# Reading an antibody interface on YhbY, one mutant at a time

A lysine on one of the target's helices stands out in this site, because both antibody chains reach it at once. The target is the ribosome assembly RNA-binding protein YhbY, and the binder is an antibody Fv. Every structure here is a computed model, and every binding outcome is a prediction drawn from those models, not a measurement.

Target: MITSKQRSFLKSLAHNLDPIVMIGKSGLTENIIKEMDICLETRELIKVKLQEGADLDPKETANIAAEKLGAEFVQAIGRKFVLYRYSKSQAKEGKQIVLPK

Starting Fv: VH: EVQLVESGGGLVQPGGSLRLSCAASGFDIDDYWMSWVRQAPGKGLEWVATIRNGGGTKYYLDSVKGRFTISRDSSKNTLYLQMNSLRAEDTAVYYCAPTRLGAFQYWGQGTLVTVSS VL: DIQMTQSPSSLSASVGDRVTITCKASQNVQVFVAWYQQKPGKAPKTLIYLASSLQTGVPSRFSGSGSGTDFTLTISSLQPEDFATYFCLQGFSTSYTFGQGTKVEIK

Computed backbone of the complex, before any changes:
Amino acid sequence: MITSKQRSFLKSLAHNLDPIVMIGKSGLTENIIKEMDICLETRELIKVKLQEGADLDPKETANIAAEKLGAEFVQAIGRKFVLYRYSKSQAKEGKQIVLPK
Amino acid sequence: EVQLVESGGGLVQPGGSLRLSCAASGFDIDDYWMSWVRQAPGKGLEWVATIRNGGGTKYYLDSVKGRFTISRDSSKNTLYLQMNSLRAEDTAVYYCAPTRLGAFQYWGQGTLVTVSS
Amino acid sequence: DIQMTQSPSSLSASVGDRVTITCKASQNVQVFVAWYQQKPGKAPKTLIYLASSLQTGVPSRFSGSGSGTDFTLTISSLQPEDFATYFCLQGFSTSYTFGQGTKVEIK
């Protein structure tokens, strides 16, 4: 679990991110979940957008996704949410997000 | 290669205690939710307990709450199940499994627990 | 708790037959269903996760489908080594629940 300080840091990093995963009317499909998994492994911090036709609560959806992907919920604002997951592959290349203590 | 080796099973009297271990190799248990699943002889599969990564939040089958404790030791890459106040209905083979995407990804060979007078 | 009702409880089939096993969830579990194969005296083996994703090393004759409440495991051409018991699992809830199992016997 990340601390409140670490969450605030991740929120500040996420401010300028564009959404790279879009959830449509079909919700958390197999393909969307696999897409999030890949994006978390390559980027560690991702922003996800629920499209207008997705009749889903953003915070509830974010918590389900975080749970299933072994990721941390960072925030939900409007129809967007942010997830974080440490990536060993990015860390091996020195590209990991370094969390504050 | 992923390997999971359960141990610590055996014969115990009702009311007794056992601690099961699951030694993992080929992956880091801190990257996954880790679970125990059991199977009574000739019966189906039953989830027992899960511990999430990072936070120590634990989930239990209702019938084992207060008697069983799931834990992990990250330095040994090992999952544990402390079983107290054992009952005959706890007799089963116990498997450990990394848990992700709502599924048990891999399974160990299991360790048999027999609770008998 | 979410109940998973598996059908049939058992079946007999010949080598080469198409076999279909179904699982019905008592509530919407989205795509969070997995399928397992277990042979006598062995640990379960993961076949399918996320309703339709084939686990690495599993033969392509196995396939899964469904979302929401109705899920299907299909073996397109039954082989002698497919004699086993099959279980579905819902993993939507953290109180994970299995179906009761389907025993597949070869005629």

Numbering runs sequentially along each chain. The lysine is target K68. Each mutant is compared with the parent sequence, meaning the best design so far.

## Light-chain loops around target K68 and I64

In the light-chain G91F mutant, the binder's predicted hold on the target is weaker. G91, in CDR-L3, hydrogen bonds to target K68 through its backbone. Phenylalanine keeps that bond and leans against the lysine, while heavy-chain L101 and G102 gain contacts. The added contacts don't explain the loss, though the ring may strain the loop.

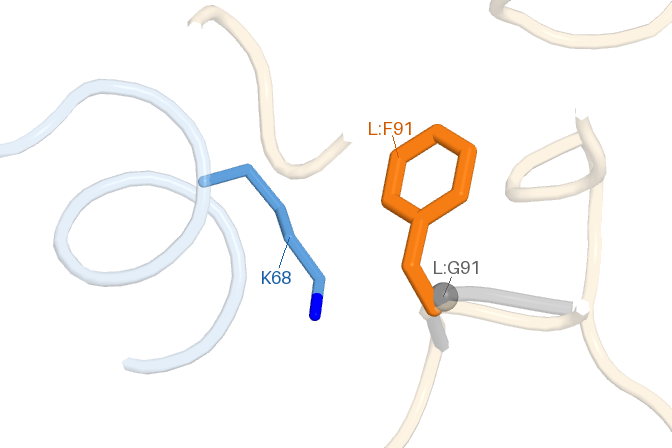
Light-chain G91F beside target K68, with the old side chain in gray, the new one in orange and target residues in blue. Throughout, dashed lines are the polar contacts of just the one model drawn; the discussion ignores those that don't recur across predictions.

Under light-chain Q30W plus V31K, the interface is expected to become far weaker. In the parent's CDR-L1, Q30 grazes target L28 and I64, and V31 rests on target T29. The mutant cannot be placed reliably, so neither the added bulk nor the charge can be singled out.

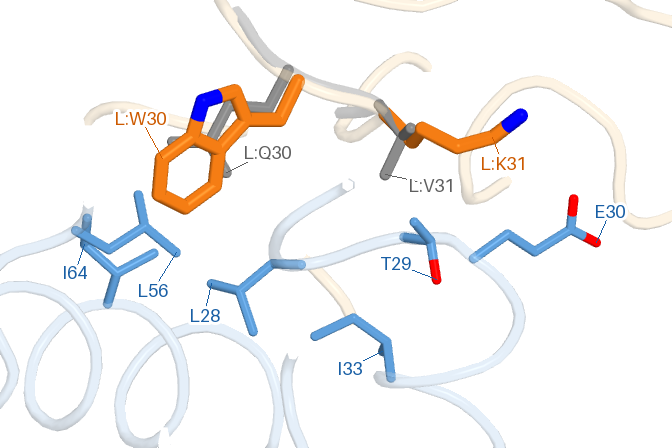
Light-chain Q30W and V31K near target L28, T29 and I64.

The model says light-chain F92L strengthens the interface. Both residues sit against target I64 and hydrogen bond to target K68 through the backbone. With the contacts unchanged, a better fit for the smaller hydrophobe is only an inference. F92L joins the parent sequence.

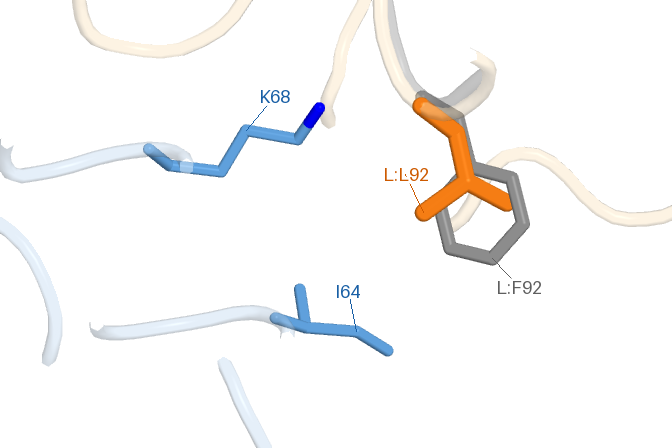
Light-chain F92L with target I64 and K68.

## CDR-H2 and the light-chain contacts with target E30 and K34

The heavy-chain G55S mutant's predicted affinity sinks below the parent's. G55, in CDR-H2, has no consistent target contact, whereas serine touches target M1. That doesn't account for the drop, but the loop may need a backbone shape that glycine adopts more easily.

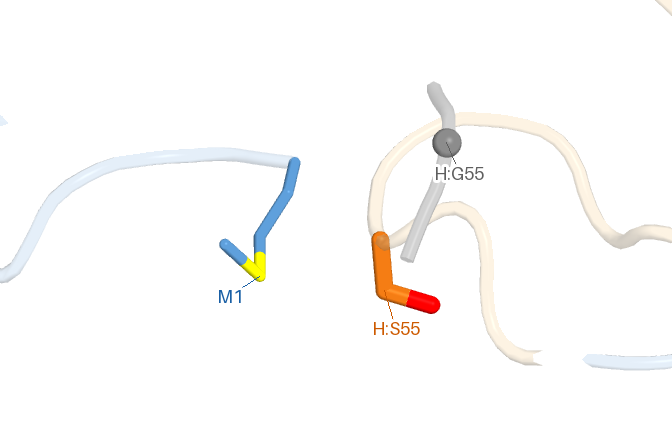
Heavy-chain G55S near target M1, with the old binder laid onto the new pose.

With light-chain S53N, the binder is predicted to bind much less strongly. S53, in CDR-L2, hydrogen bonds to target E30 and K34, with a further backbone bond to E30. Asparagine keeps only the K34 bond, and light-chain L50 loses its contact with K34. A short hydroxyl seems well sized to serve both charged residues.

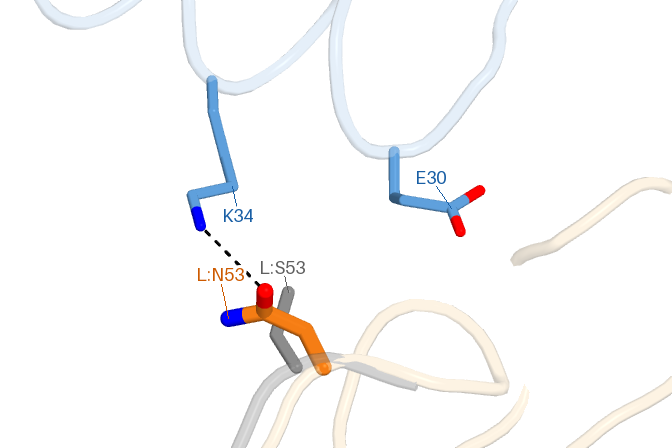
Light-chain S53N with target E30 and K34.

In the light-chain S53R mutant, the modelled hold is weaker. Arginine lies against both target residues and forms a salt bridge with E30, but it gives up serine's hydrogen bonds and puts positive charge near K34. The salt bridge may be why it fares less badly than asparagine.

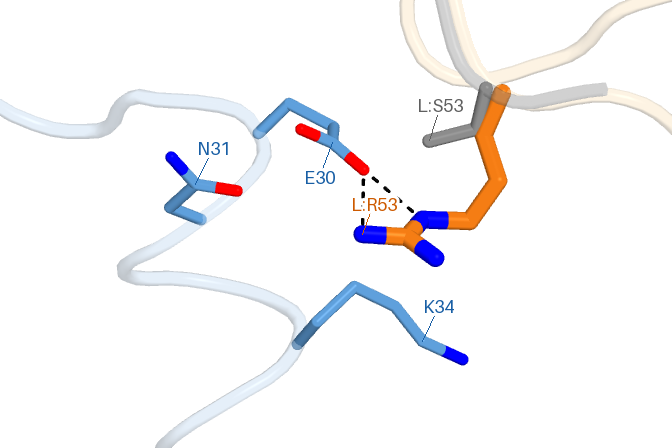
Light-chain S53R near target E30, N31 and K34.

Under heavy-chain R52N plus light-chain L92F, the predicted interface becomes far weaker. R52 touches target M1, while asparagine finds no lasting partner. Position 92 keeps its contacts, but heavy-chain N53 loses its hydrogen bond to the target G70 backbone, and light-chain F32 leaves target I64. Since L92F undoes an earlier gain, R52N cannot take all the blame.

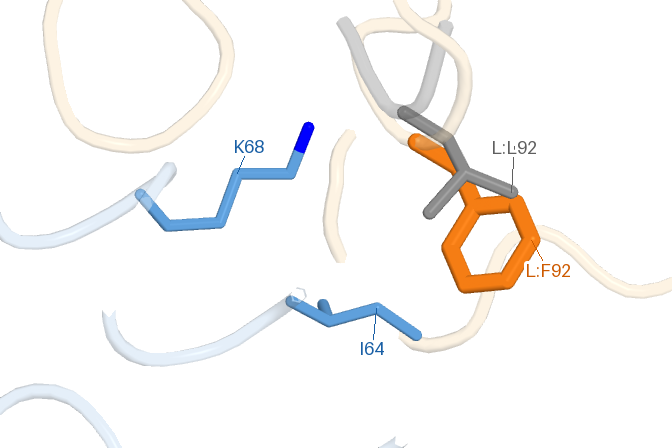
Light-chain L92F with target I64 and K68.

## CDR-L1 on the hydrophobic patch

The model says light-chain F32Y greatly weakens the interface. F32 nestles against target I33, I64 and K68, and with tyrosine no dependable bound arrangement emerges. The only addition is a hydroxyl, which plausibly finds neither room nor a partner in this largely nonpolar spot.

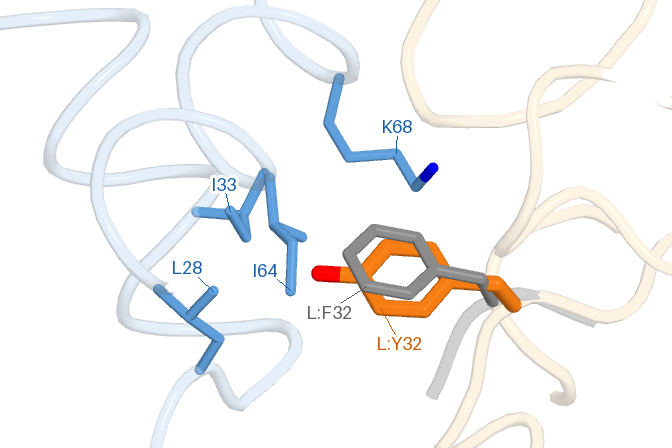
Light-chain F32Y among target L28, I33, I64 and K68.

With heavy-chain T57S and light-chain Q30F together, predicted affinity rises above the parent's. Neither residue at heavy-chain 57 makes steady target contact. At light-chain 30, glutamine's glancing touch gives way to a ring lying against target L28 and L56. Covering those leucines is a plausible explanation, but neither change is tested alone. Both carry forward.

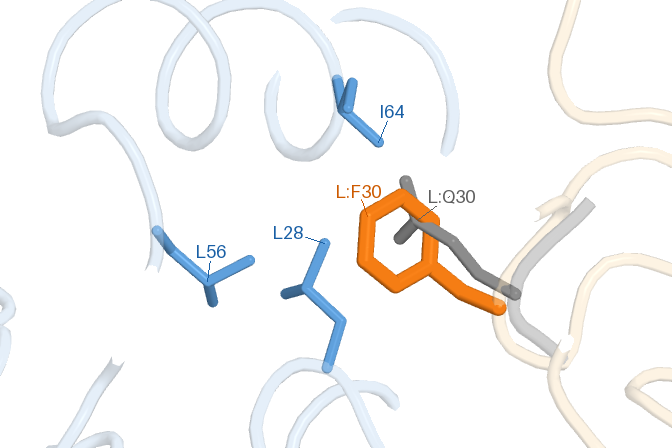
Light-chain Q30F with target L28, L56 and I64.

## Heavy-chain loops and neighboring CDR-L3

If the binder carries heavy-chain R52Q, it is expected to bind less strongly. In this parent, R52 forms a salt bridge with target E72, and neutral glutamine makes no regular contact. The bond from heavy-chain N53 to target G70 disappears, as in the R52N double mutant, suggesting that arginine helps position the loop.

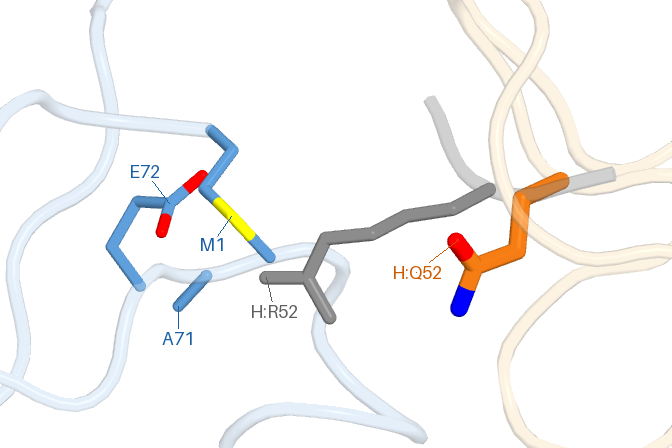
Heavy-chain R52Q near target M1, A71 and E72.

In the light-chain G91N mutant, the computed hold is weaker. The backbone bond from position 91 to target K68 survives, but the one from light-chain L92 is lost. New contacts appear with target D37, L28 and E67 without making up the difference. An aromatic and a polar replacement both fall short here, which suggests the loop prefers having no side chain at 91.

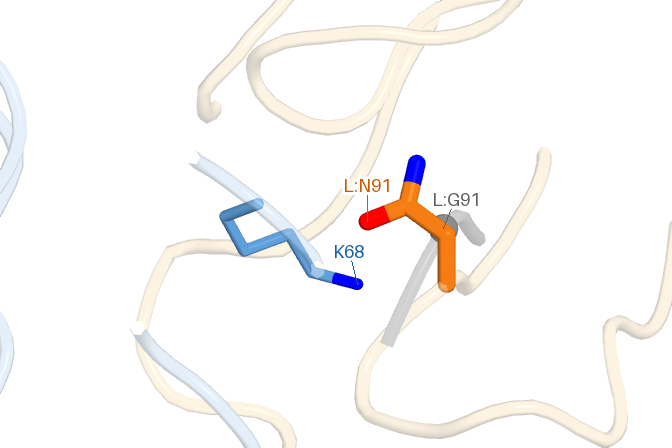
Light-chain G91N beside target K68.

Under heavy-chain T99G, the interface is predicted to become stronger. Neither residue at this CDR-H3 position holds a target contact. Elsewhere, light-chain F30 gains target I64, and heavy-chain R52 loses its salt bridge with target E72. The effect looks indirect, perhaps from glycine letting the loop settle differently. T99G enters the parent sequence.

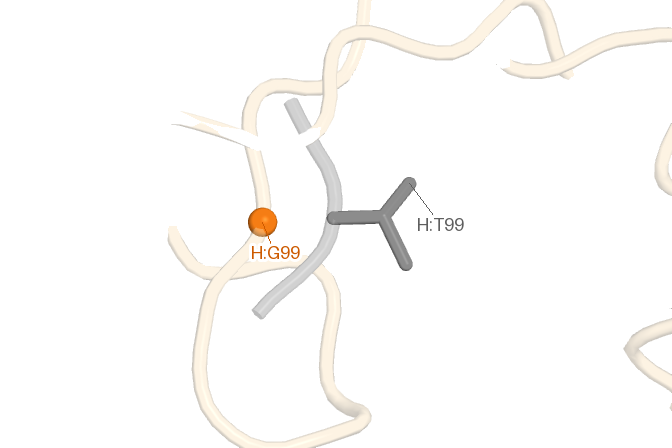
Heavy-chain T99G, with no target residue close enough to be drawn.

## CDR-L1 and its partners along the helices

The model says light-chain V31T weakens the interface. Valine rests on target T29. Threonine keeps that contact and adds target E30, but light-chain Y49 comes away from target K34. The two side chains are similar in shape, so the position may prefer a methyl to a hydroxyl.

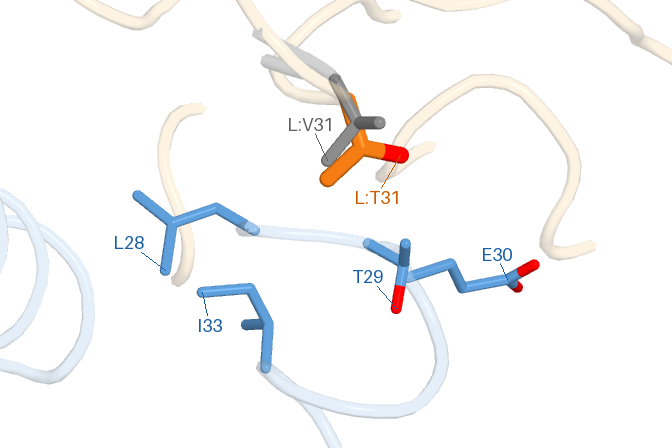
Light-chain V31T near target L28, T29, E30 and I33.

The light-chain F30D plus S93D mutant's predicted affinity falls far below the parent's. F30 covers target L28 and I64, which aspartate only brushes. S93 skims target K68, and D93 skims both K68 and E67. Lost hydrophobic coverage and an acid near E67 could each contribute.

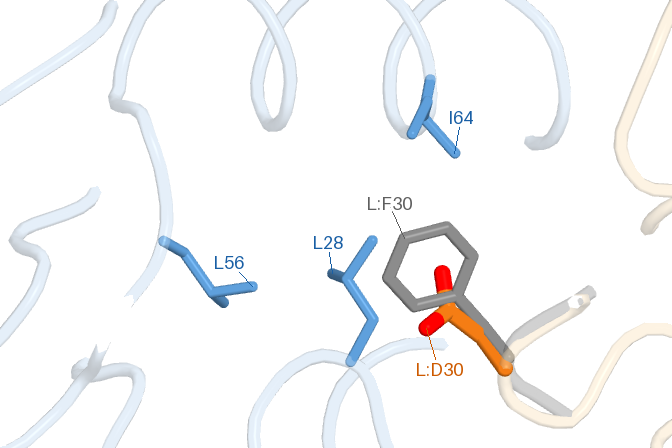
Light-chain F30D with target L28, L56 and I64.

With heavy-chain L101N and light-chain F30M, the binder is expected to bind less strongly. Asparagine keeps L101's backbone-to-backbone hydrogen bond with target K68 but loses its contact with target L69. Methionine reaches target L28 but not I64. Heavy-chain W33 gains a bond to the target E67 backbone, while heavy-chain R100 loses its salt bridge with target D37 and heavy-chain D31 no longer lies against target K88. Both changes give up nonpolar contact, and their shares can't be separated.

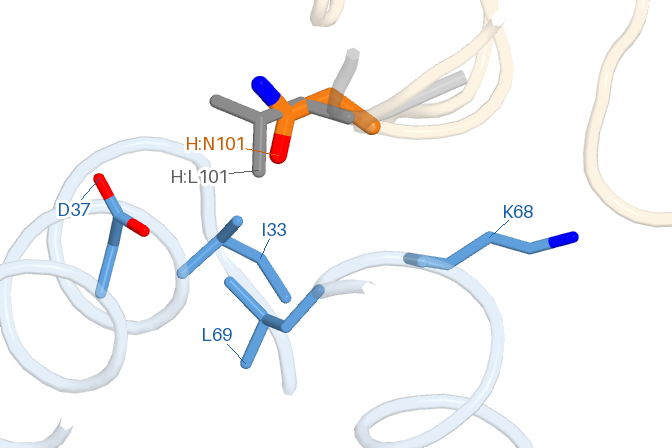
Heavy-chain L101N near target I33, D37, K68 and L69.

## The whole interface

The best design overall carries heavy-chain T57S and T99G with light-chain Q30F and F92L. It is predicted to bind far better than the starting Fv, and its interface is modelled with confidence.

Final Fv: VH: EVQLVESGGGLVQPGGSLRLSCAASGFDIDDYWMSWVRQAPGKGLEWVATIRNGGGSKYYLDSVKGRFTISRDSSKNTLYLQMNSLRAEDTAVYYCAPGRLGAFQYWGQGTLVTVSS VL: DIQMTQSPSSLSASVGDRVTITCKASQNVFVFVAWYQQKPGKAPKTLIYLASSLQTGVPSRFSGSGSGTDFTLTISSLQPEDFATYFCLQGLSTSYTFGQGTKVEIK

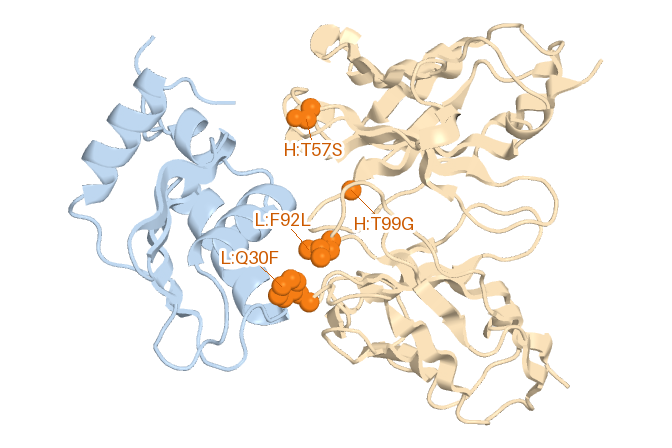
The final complex, with the target in pale blue, the binder in pale orange and side chains that differ from the start as orange spheres.

The predictions favor a binder that holds target K68 through backbone hydrogen bonds from light-chain G91 and L92 and heavy-chain L101. Around it, target L28, I33, I64 and L69 appear to want nonpolar partners. That means phenylalanine at light-chain 32, leucine at 92 and valine at 31 against target T29. It probably also means phenylalanine at light-chain 30 and leucine at heavy-chain 101, although those two are only tested in pairs of changes.

On the polar side, the models favor a small serine at light-chain 53 for target E30 and K34. They also favor arginine at heavy-chain 52, which ends up bonded to the target A71 backbone beside the bond from heavy-chain N53 to target G70. Salt bridges from heavy-chain D28 and D31 to target K88, and from heavy-chain R100 to target D37, complete the interface, though no mutant tests them directly.

Glycine is preferred at light-chain 91 and heavy-chain 55 and 99. The predictions argue against polar groups on the hydrophobic patch, longer side chains at light-chain 53, and assuming that an extra contact means tighter binding.